Scientist: The target is a DUF5615 domain-containing protein from Cystobacterineae: MKLLVDENLSPRLAVRLHARGLEAAHIVHLGKAGLTDPELWRLAFGRSEVVVTTNVGDFIVLARDCELHAGIIAFRVAGLSAEEQWMHLEPVVDHVLQRQLDLTNKLVEVWAVGEFSVSDLPAP

The starting nanobody, numbered sequentially along its chain, is: EVQLVESGGGLVQPGRSLTLSCAASGFAVRFNSMGWYRQAPGKQRELVAAIYDKGTFYADSVKGRFTISRDNAKNSIYLQMNSLRPEDTALYYCAAYVRSSPKFYWGQGTQVTVSS

A model of the two together, with the target as the first chain:
Amino acid sequence: MKLLVDENLSPRLAVRLHARGLEAAHIVHLGKAGLTDPELWRLAFGRSEVVVTTNVGDFIVLARDCELHAGIIAFRVAGLSAEEQWMHLEPVVDHVLQRQLDLTNKLVEVWAVGEFSVSDLPAP
Amino acid sequence: EVQLVESGGGLVQPGRSLTLSCAASGFAVRFNSMGWYRQAPGKQRELVAAIYDKGTFYADSVKGRFTISRDNAKNSIYLQMNSLRPEDTALYYCAAYVRSSPKFYWGQGTQVTVSS
């Protein structure tokens, strides 16, 4: 699983993901801060990366026109510190790795630590 | 019934070309988003190329070498694969999002092996 972390989330998430043996990039570290959501989507597609974002609404809309994607992990909780962001993301990563879950064309919504849902995107 | 049937896979030498085909039934390809995915042994499935209403998208690893296209008369999509590399060795799947269902559909896959 490869991950692209949106600029509204901490770059430390990419460091933590690397420590777990995953390929991850933060958009700022790619020198690409300020991309629009369609541009981020295109970039993630070209890199076969799961988008990690707080702005799920825009990506739900994009997925109606671009239904084939590598997956999205979206935080549905705001105001998290870098440490809290990792606390919310790590259970998702653990679940994906333990289950060998394929996030292709899936949306993961993170509501709380250990509380997340997996659904098709676009929705049935 | 929606079906996707891939063909055109095989064993080829590095540097050579291959064309994959995906014949669709139960929906019209021109009105639906379609794409090619691949999965190498022990790796996660990756999106290779897609064709949408608003254009085409390619993974960086295949840009300039692979071309996705659509033939509405044959109700099919194609993947032209040029300058093949051993890293392109994978099972290649056709996929569609059929808006009238609405549902994702997958083919059974066609194997591409690039080896000397």

All structures and binding effects discussed here come from prediction, not measurement.

In the first round, is A50I in the binder's CDR2 a help, a hindrance, or neither?

Colleague: A predicted hindrance. Ala50 rests against the target's Phe45, and isoleucine yields no reliable pose, perhaps because its branched side chain lacks room. Alanine stays.

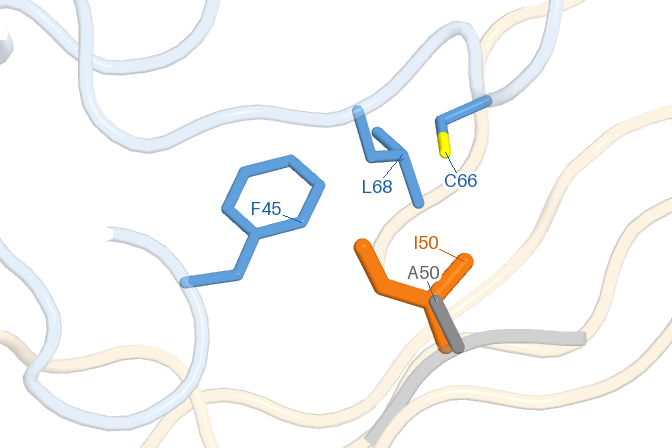
A50I beside target Phe45, Cys66 and Leu68, with the old side chain gray, the new one orange and target residues blue. These views use one predicted model apiece and draw its polar contacts as dashes; some don't hold up in repeat predictions, and the text doesn't count them.

Scientist: Do R99Q and F104T together, both in CDR3, make the association less stable?

Colleague: Yes, the modelled association is less stable. Arg99 forms a salt bridge with target Glu67, while Phe104 lies against target Glu67, Leu68, Asn105 and Asp120 through Pro122. The variant's placement is uncertain. Losing either the charge or the ring could matter, and neither change is kept.

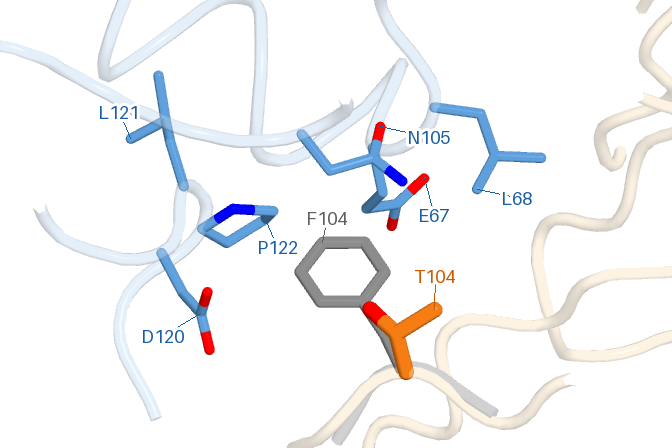
F104T, overlaid on the earlier pose, among target Glu67, Leu68, Asn105 and Pro122.

Scientist: Assess whether K54R in CDR2 damages binding.

Colleague: It doesn't; predicted binding improves. Arginine keeps lysine's salt bridge to target Asp65 and also packs against that residue, plausibly through its broad guanidinium group. Although binder Gln44 loses a hydrogen bond to the backbone of target Met1, this becomes the working design.

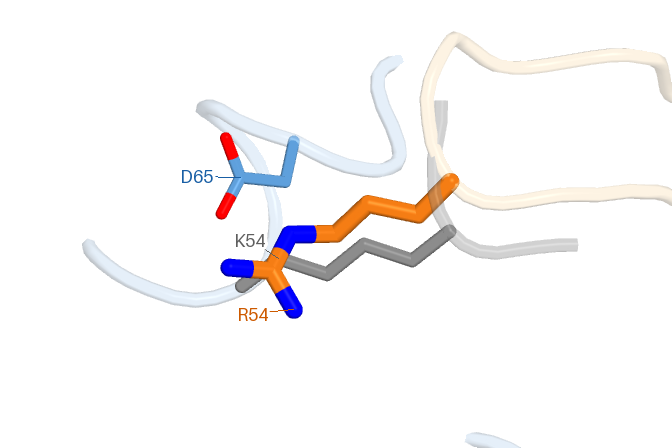
K54R beside target Asp65.

Scientist: What is your verdict on R54G at the same position?

Colleague: A large hindrance, as computed. Glycine removes the side chain that pairs with target Asp65, and no dependable pose emerges. It may also loosen the loop. Arg54 remains.

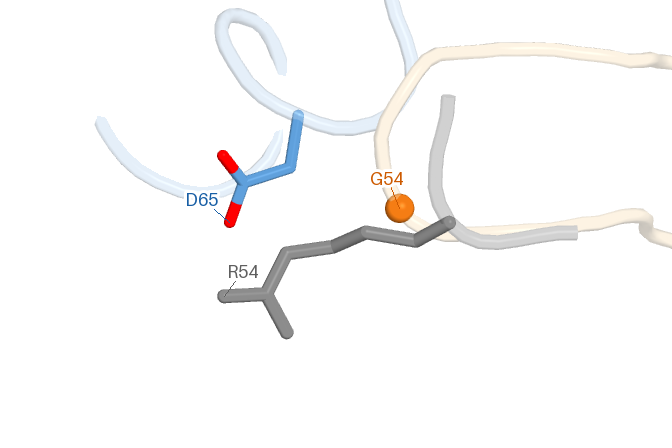
R54G beside target Asp65.

Scientist: Does P102S in CDR3 destabilize the association?

Colleague: No, it is predicted to become more stable. Both residues pack against target Pro124, so the contacts don't explain the gain. Releasing proline's backbone constraint might help the loop settle. Ser102 joins the working design.

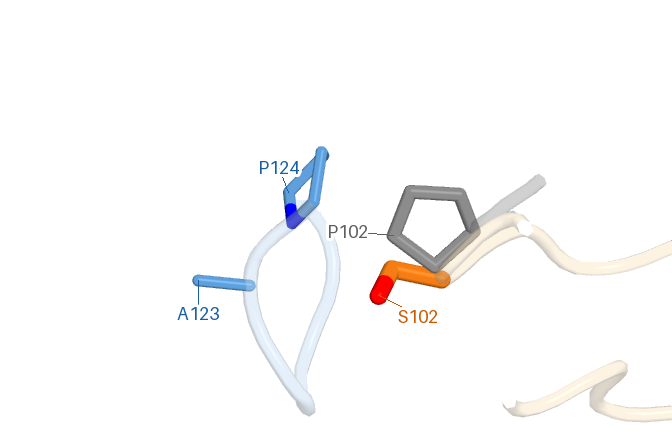
P102S near target Ala123 and Pro124.

Scientist: Assess whether Y52D in CDR2 harms binding.

Colleague: It does; predicted binding suffers badly. Tyr52 packs against target Cys66 and Leu68 and hydrogen-bonds to the latter's backbone. Aspartate gives no trustworthy pose, and is probably too short and too charged to replace that ring. Tyrosine stays.

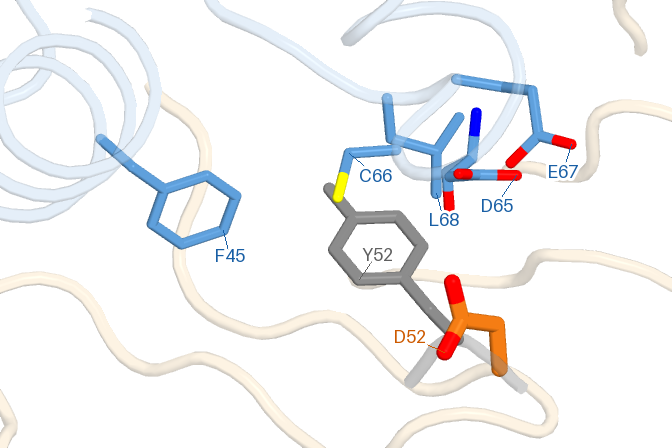
Y52D, overlaid on the earlier pose, near target Phe45, Cys66 and Leu68.

Scientist: Is A50W in CDR2 a help, a hindrance, or neither?

Colleague: A major hindrance in the prediction. In the working design, Ala50 touches target Phe45 and Leu68. The tryptophan variant cannot be placed reliably, which suggests crowding, as with isoleucine. It is dropped.

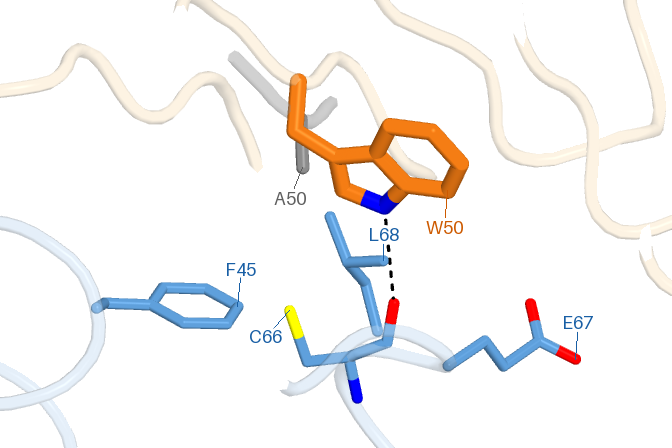
A50W near target Phe45, Cys66, Glu67 and Leu68.

Scientist: Does R99P in CDR3 make the association less stable?

Colleague: Yes, far less stable in the model, with no clear bound arrangement. Proline cannot reproduce Arg99's salt bridge to target Glu67, and its rigid ring may also distort the loop. Arginine is retained.

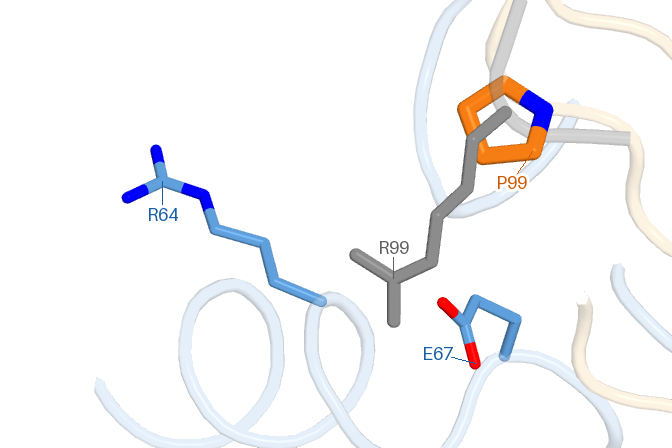
R99P, overlaid on the earlier pose, near target Arg64 and Glu67.

Scientist: Tell me whether A50S damages binding.

Colleague: It does; computed binding suffers greatly, and the pose is unresolved. Serine is only a little larger than alanine, so size alone is an unlikely explanation. Its hydroxyl may be poorly suited to the nonpolar contact with target Phe45 and Leu68. Ala50 stays.

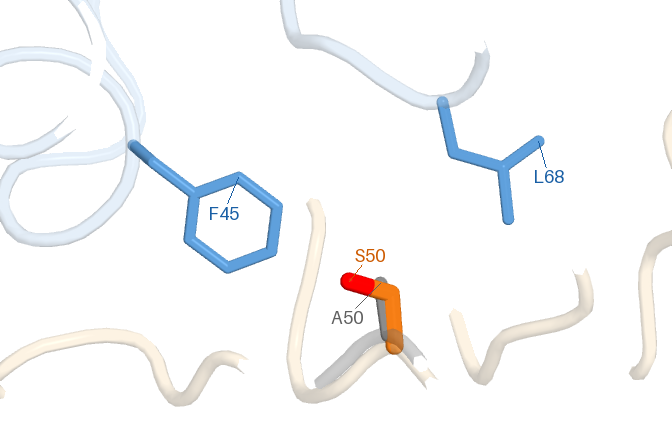
A50S, overlaid on the earlier pose, beside target Phe45 and Leu68.

Scientist: Could you give me your verdict on S33K in CDR1?

Colleague: A large predicted hindrance. Ser33 hydrogen-bonds to target Glu67. Lysine would complement that charge, yet it gives no convincing pose. Its long chain may not fit where a short hydroxyl does, so serine remains.

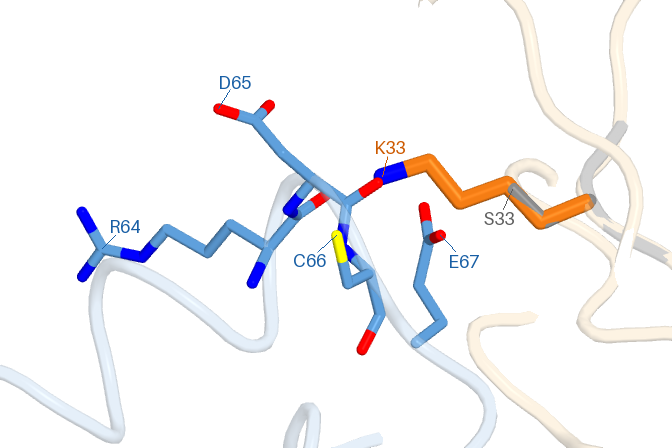
S33K, overlaid on the earlier pose, near target Arg64 through Glu67.

Scientist: Do Y58R in CDR2 and S102Y in CDR3 together destabilize the association?

Colleague: Yes, expected stability falls. Tyr58 only grazes target Phe45 and Gly46, and arginine finds no lasting contact. Tyr102 meets target Pro124, as serine does. Elsewhere, binder Arg99 and Phe104 gain packing against target Glu67 and Thr104 respectively. However, binder Tyr37 loses hydrogen bonds to the target's Asn105 and His69 backbone, and binder Leu47 leaves that histidine. Neither change can be singled out, and both are dropped.

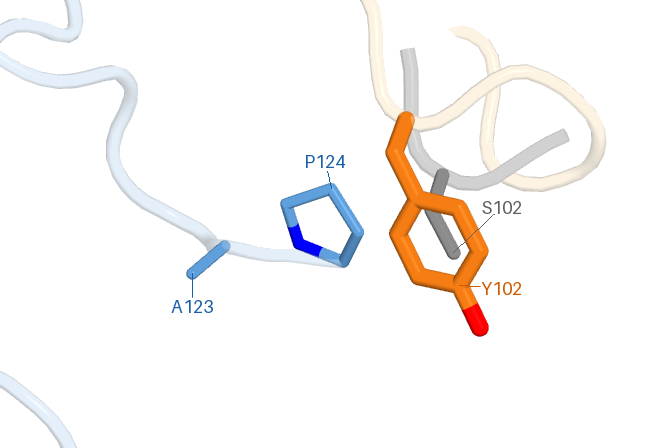
S102Y near target Ala123 and Pro124.

Scientist: Assess whether S102M alone damages binding.

Colleague: It does; predicted binding suffers severely. Ser102 sits against target Pro124, whereas methionine leaves the binder without a reliable placement. A longer, nonpolar side chain may suit this spot poorly. Serine stays.

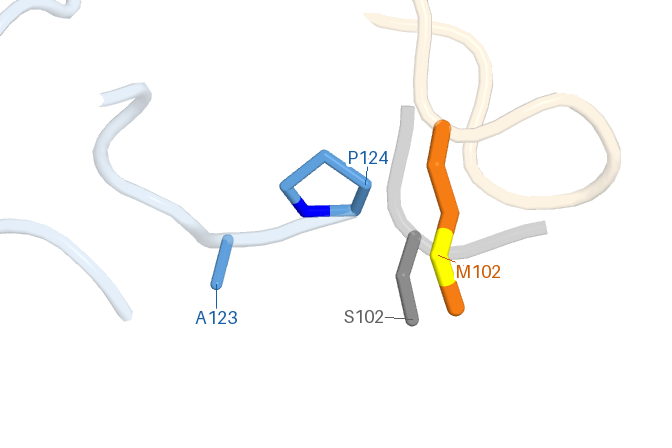
S102M near target Ala123 and Pro124.

Scientist: Does F57S in CDR2 help, hinder, or do neither?

Colleague: It hinders modelled binding. Phe57 spans target Arg42, Phe45 and Cys66, but serine reaches only Phe45. Binder Tyr37 also loses its hydrogen bond to the target's His69 backbone. Serine probably covers too little surface, and it is not kept.

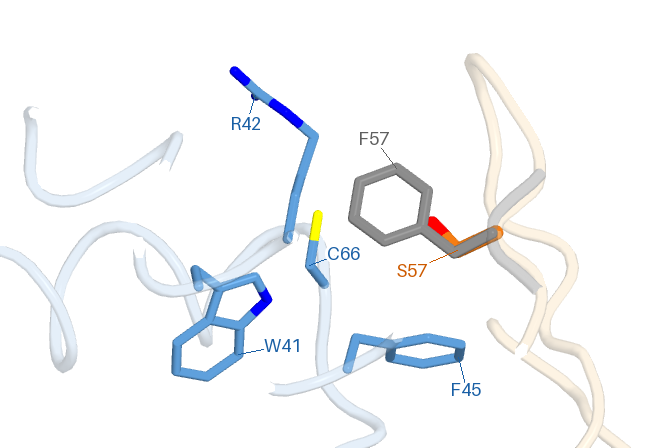
F57S among target Trp41, Arg42, Phe45 and Cys66.

Scientist: Does pairing Y58W with S102L make the association less stable?

Colleague: Yes, much less stable by prediction. With no credible pose, the fate of binder Tyr58's faint contacts and Ser102's packing against target Pro124 is unknown. Leucine may share methionine's difficulty, but tryptophan could contribute too. The working design is unchanged.

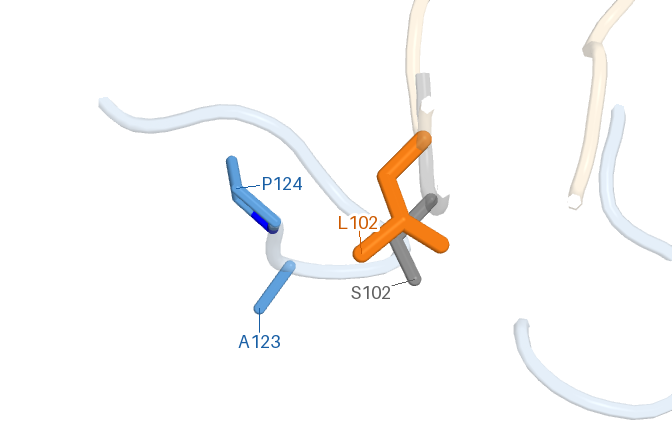
S102L near target Ala123 and Pro124.

Scientist: Assess whether F104Y in CDR3 harms binding.

Colleague: It doesn't; computed binding improves. The ring still lies against target Glu67, Leu68 and Asn105, while giving up packing with Asp120 through Pro122. Tyrosine adds hydrogen bonds to the backbones of target Glu67 and Leu121, which plausibly outweigh that loss. Tyr104 is carried forward.

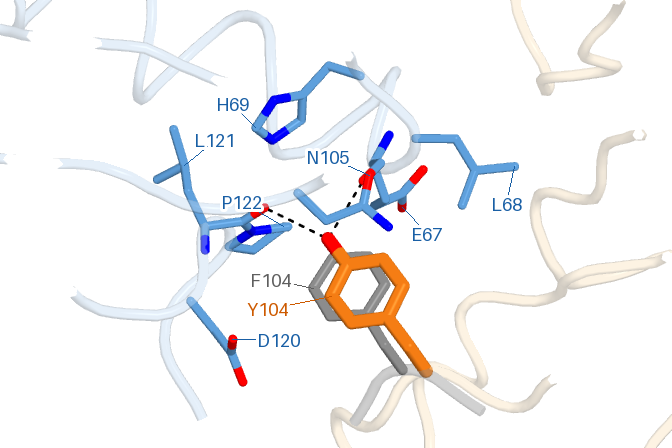
F104Y among target Glu67, Leu68, Asn105 and Leu121.

Scientist: What is your verdict on F57M?

Colleague: A predicted help. At this stage, binder Phe57 touches target Arg42 and Phe45. Methionine keeps both and reaches target Trp41, perhaps because its flexible chain follows the helix surface better. Binder Tyr104 gains packing with target Asp120, although binder Tyr52 stops packing against target Leu68 and binder Arg54 loses its salt bridge. Met57 enters the working design.

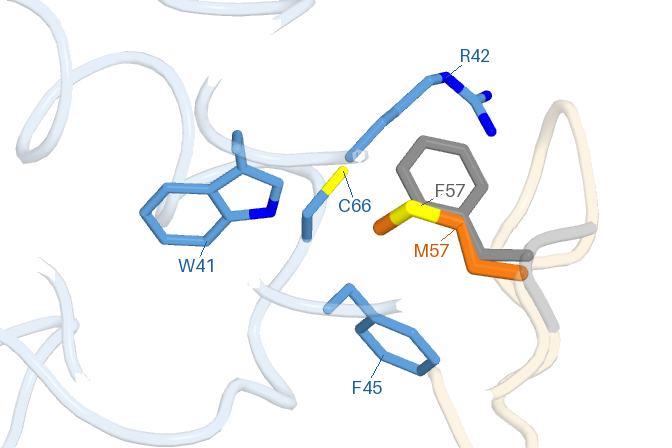
F57M among target Trp41, Arg42, Phe45 and Cys66.

Scientist: Do Y58F and Y104L together make the association less stable?

Colleague: No, the modelled association becomes more stable. Phe58, like tyrosine, merely brushes target Phe45 and Gly46. Leu104 retains only the packing with target Asn105, losing tyrosine's hydrogen bonds. Meanwhile, binder Leu47 gains a backbone hydrogen bond to target Ser48 but leaves target Leu68, against which binder Tyr52 packs again. Binder Tyr37 loses its hydrogen bond to target Asn105. These trades don't clearly explain the gain or credit either change. Both are kept.

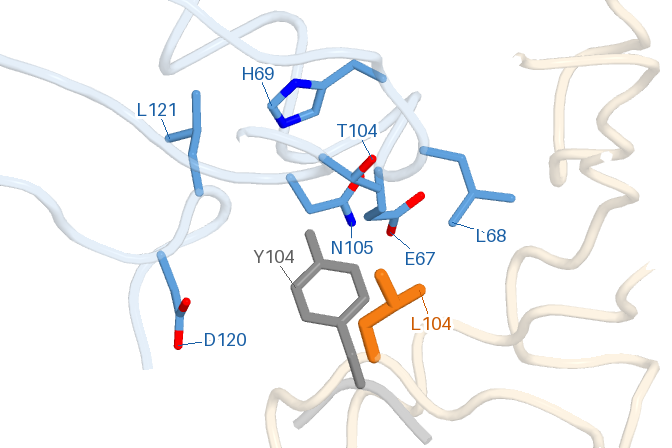
Y104L among target Glu67, Leu68, Asn105 and Leu121.

Scientist: Assess whether M57E damages binding.

Colleague: It doesn't; predicted binding is about the same. Met57 now touches target Arg42, Phe45 and Cys66, and glutamate keeps the first two. Its carbon chain may supply enough packing, though no salt bridge to that arginine appears. Methionine stays.

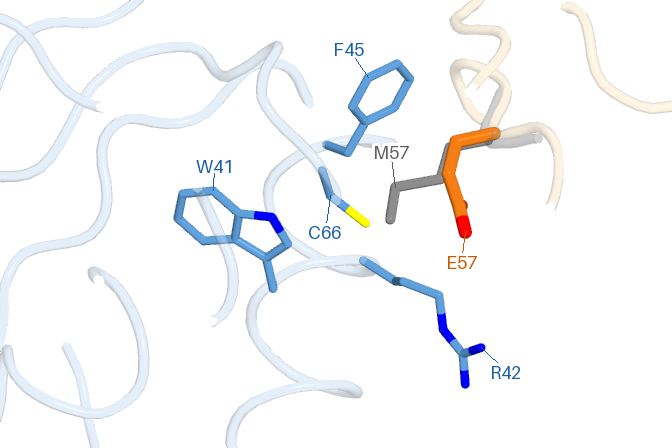
M57E among target Trp41, Arg42, Phe45 and Cys66.

Scientist: Which design comes out best overall?

Colleague: The one carrying K54R, F57M, Y58F, P102S and F104L. It is predicted to bind far better than the starting nanobody, with a confidently modelled interface. Its sequence is: EVQLVESGGGLVQPGRSLTLSCAASGFAVRFNSMGWYRQAPGKQRELVAAIYDRGTMFADSVKGRFTISRDNAKNSIYLQMNSLRPEDTALYYCAAYVRSSSKLYWGQGTQVTVSS

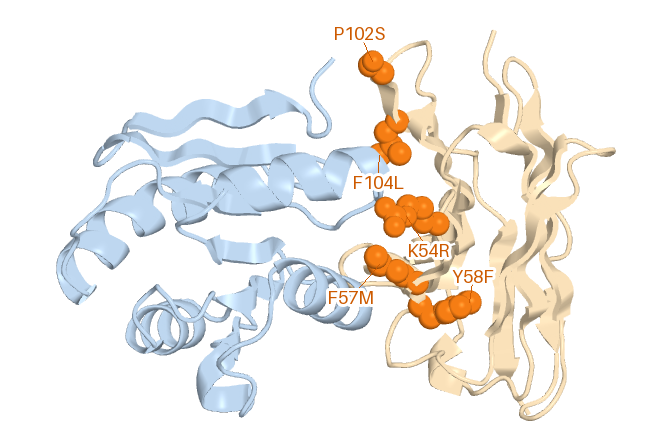
The whole final complex, with the target pale blue, the binder pale orange and side chains that differ from the start as orange spheres.

Scientist: What does this target want from a binder?

Colleague: The predictions favor close packing around the target's Phe45, Cys66 and Leu68. On the binder, that means a tiny nonpolar Ala50, an aromatic Tyr52 that also bonds to the target backbone, and enough reach at position 57, where methionine and glutamate fare similarly. Target Glu67 is best met by the binder's short Ser33 and positive Arg99. Arginine is also favored at binder position 54, though its salt bridge is absent from the final model.

In CDR3, they favor serine at 102 and, at least alongside Phe58, leucine at 104. Binder Tyr37 and Trp106 against target Thr104, along with binder Leu47, Asp60 and Tyr97, supply further contacts whose importance is untested.

The predictions argue against bulk or polarity at binder position 50, lysine at 33, aspartate at 52, glycine at 54, serine at 57, proline at 99 and a long nonpolar side chain at 102.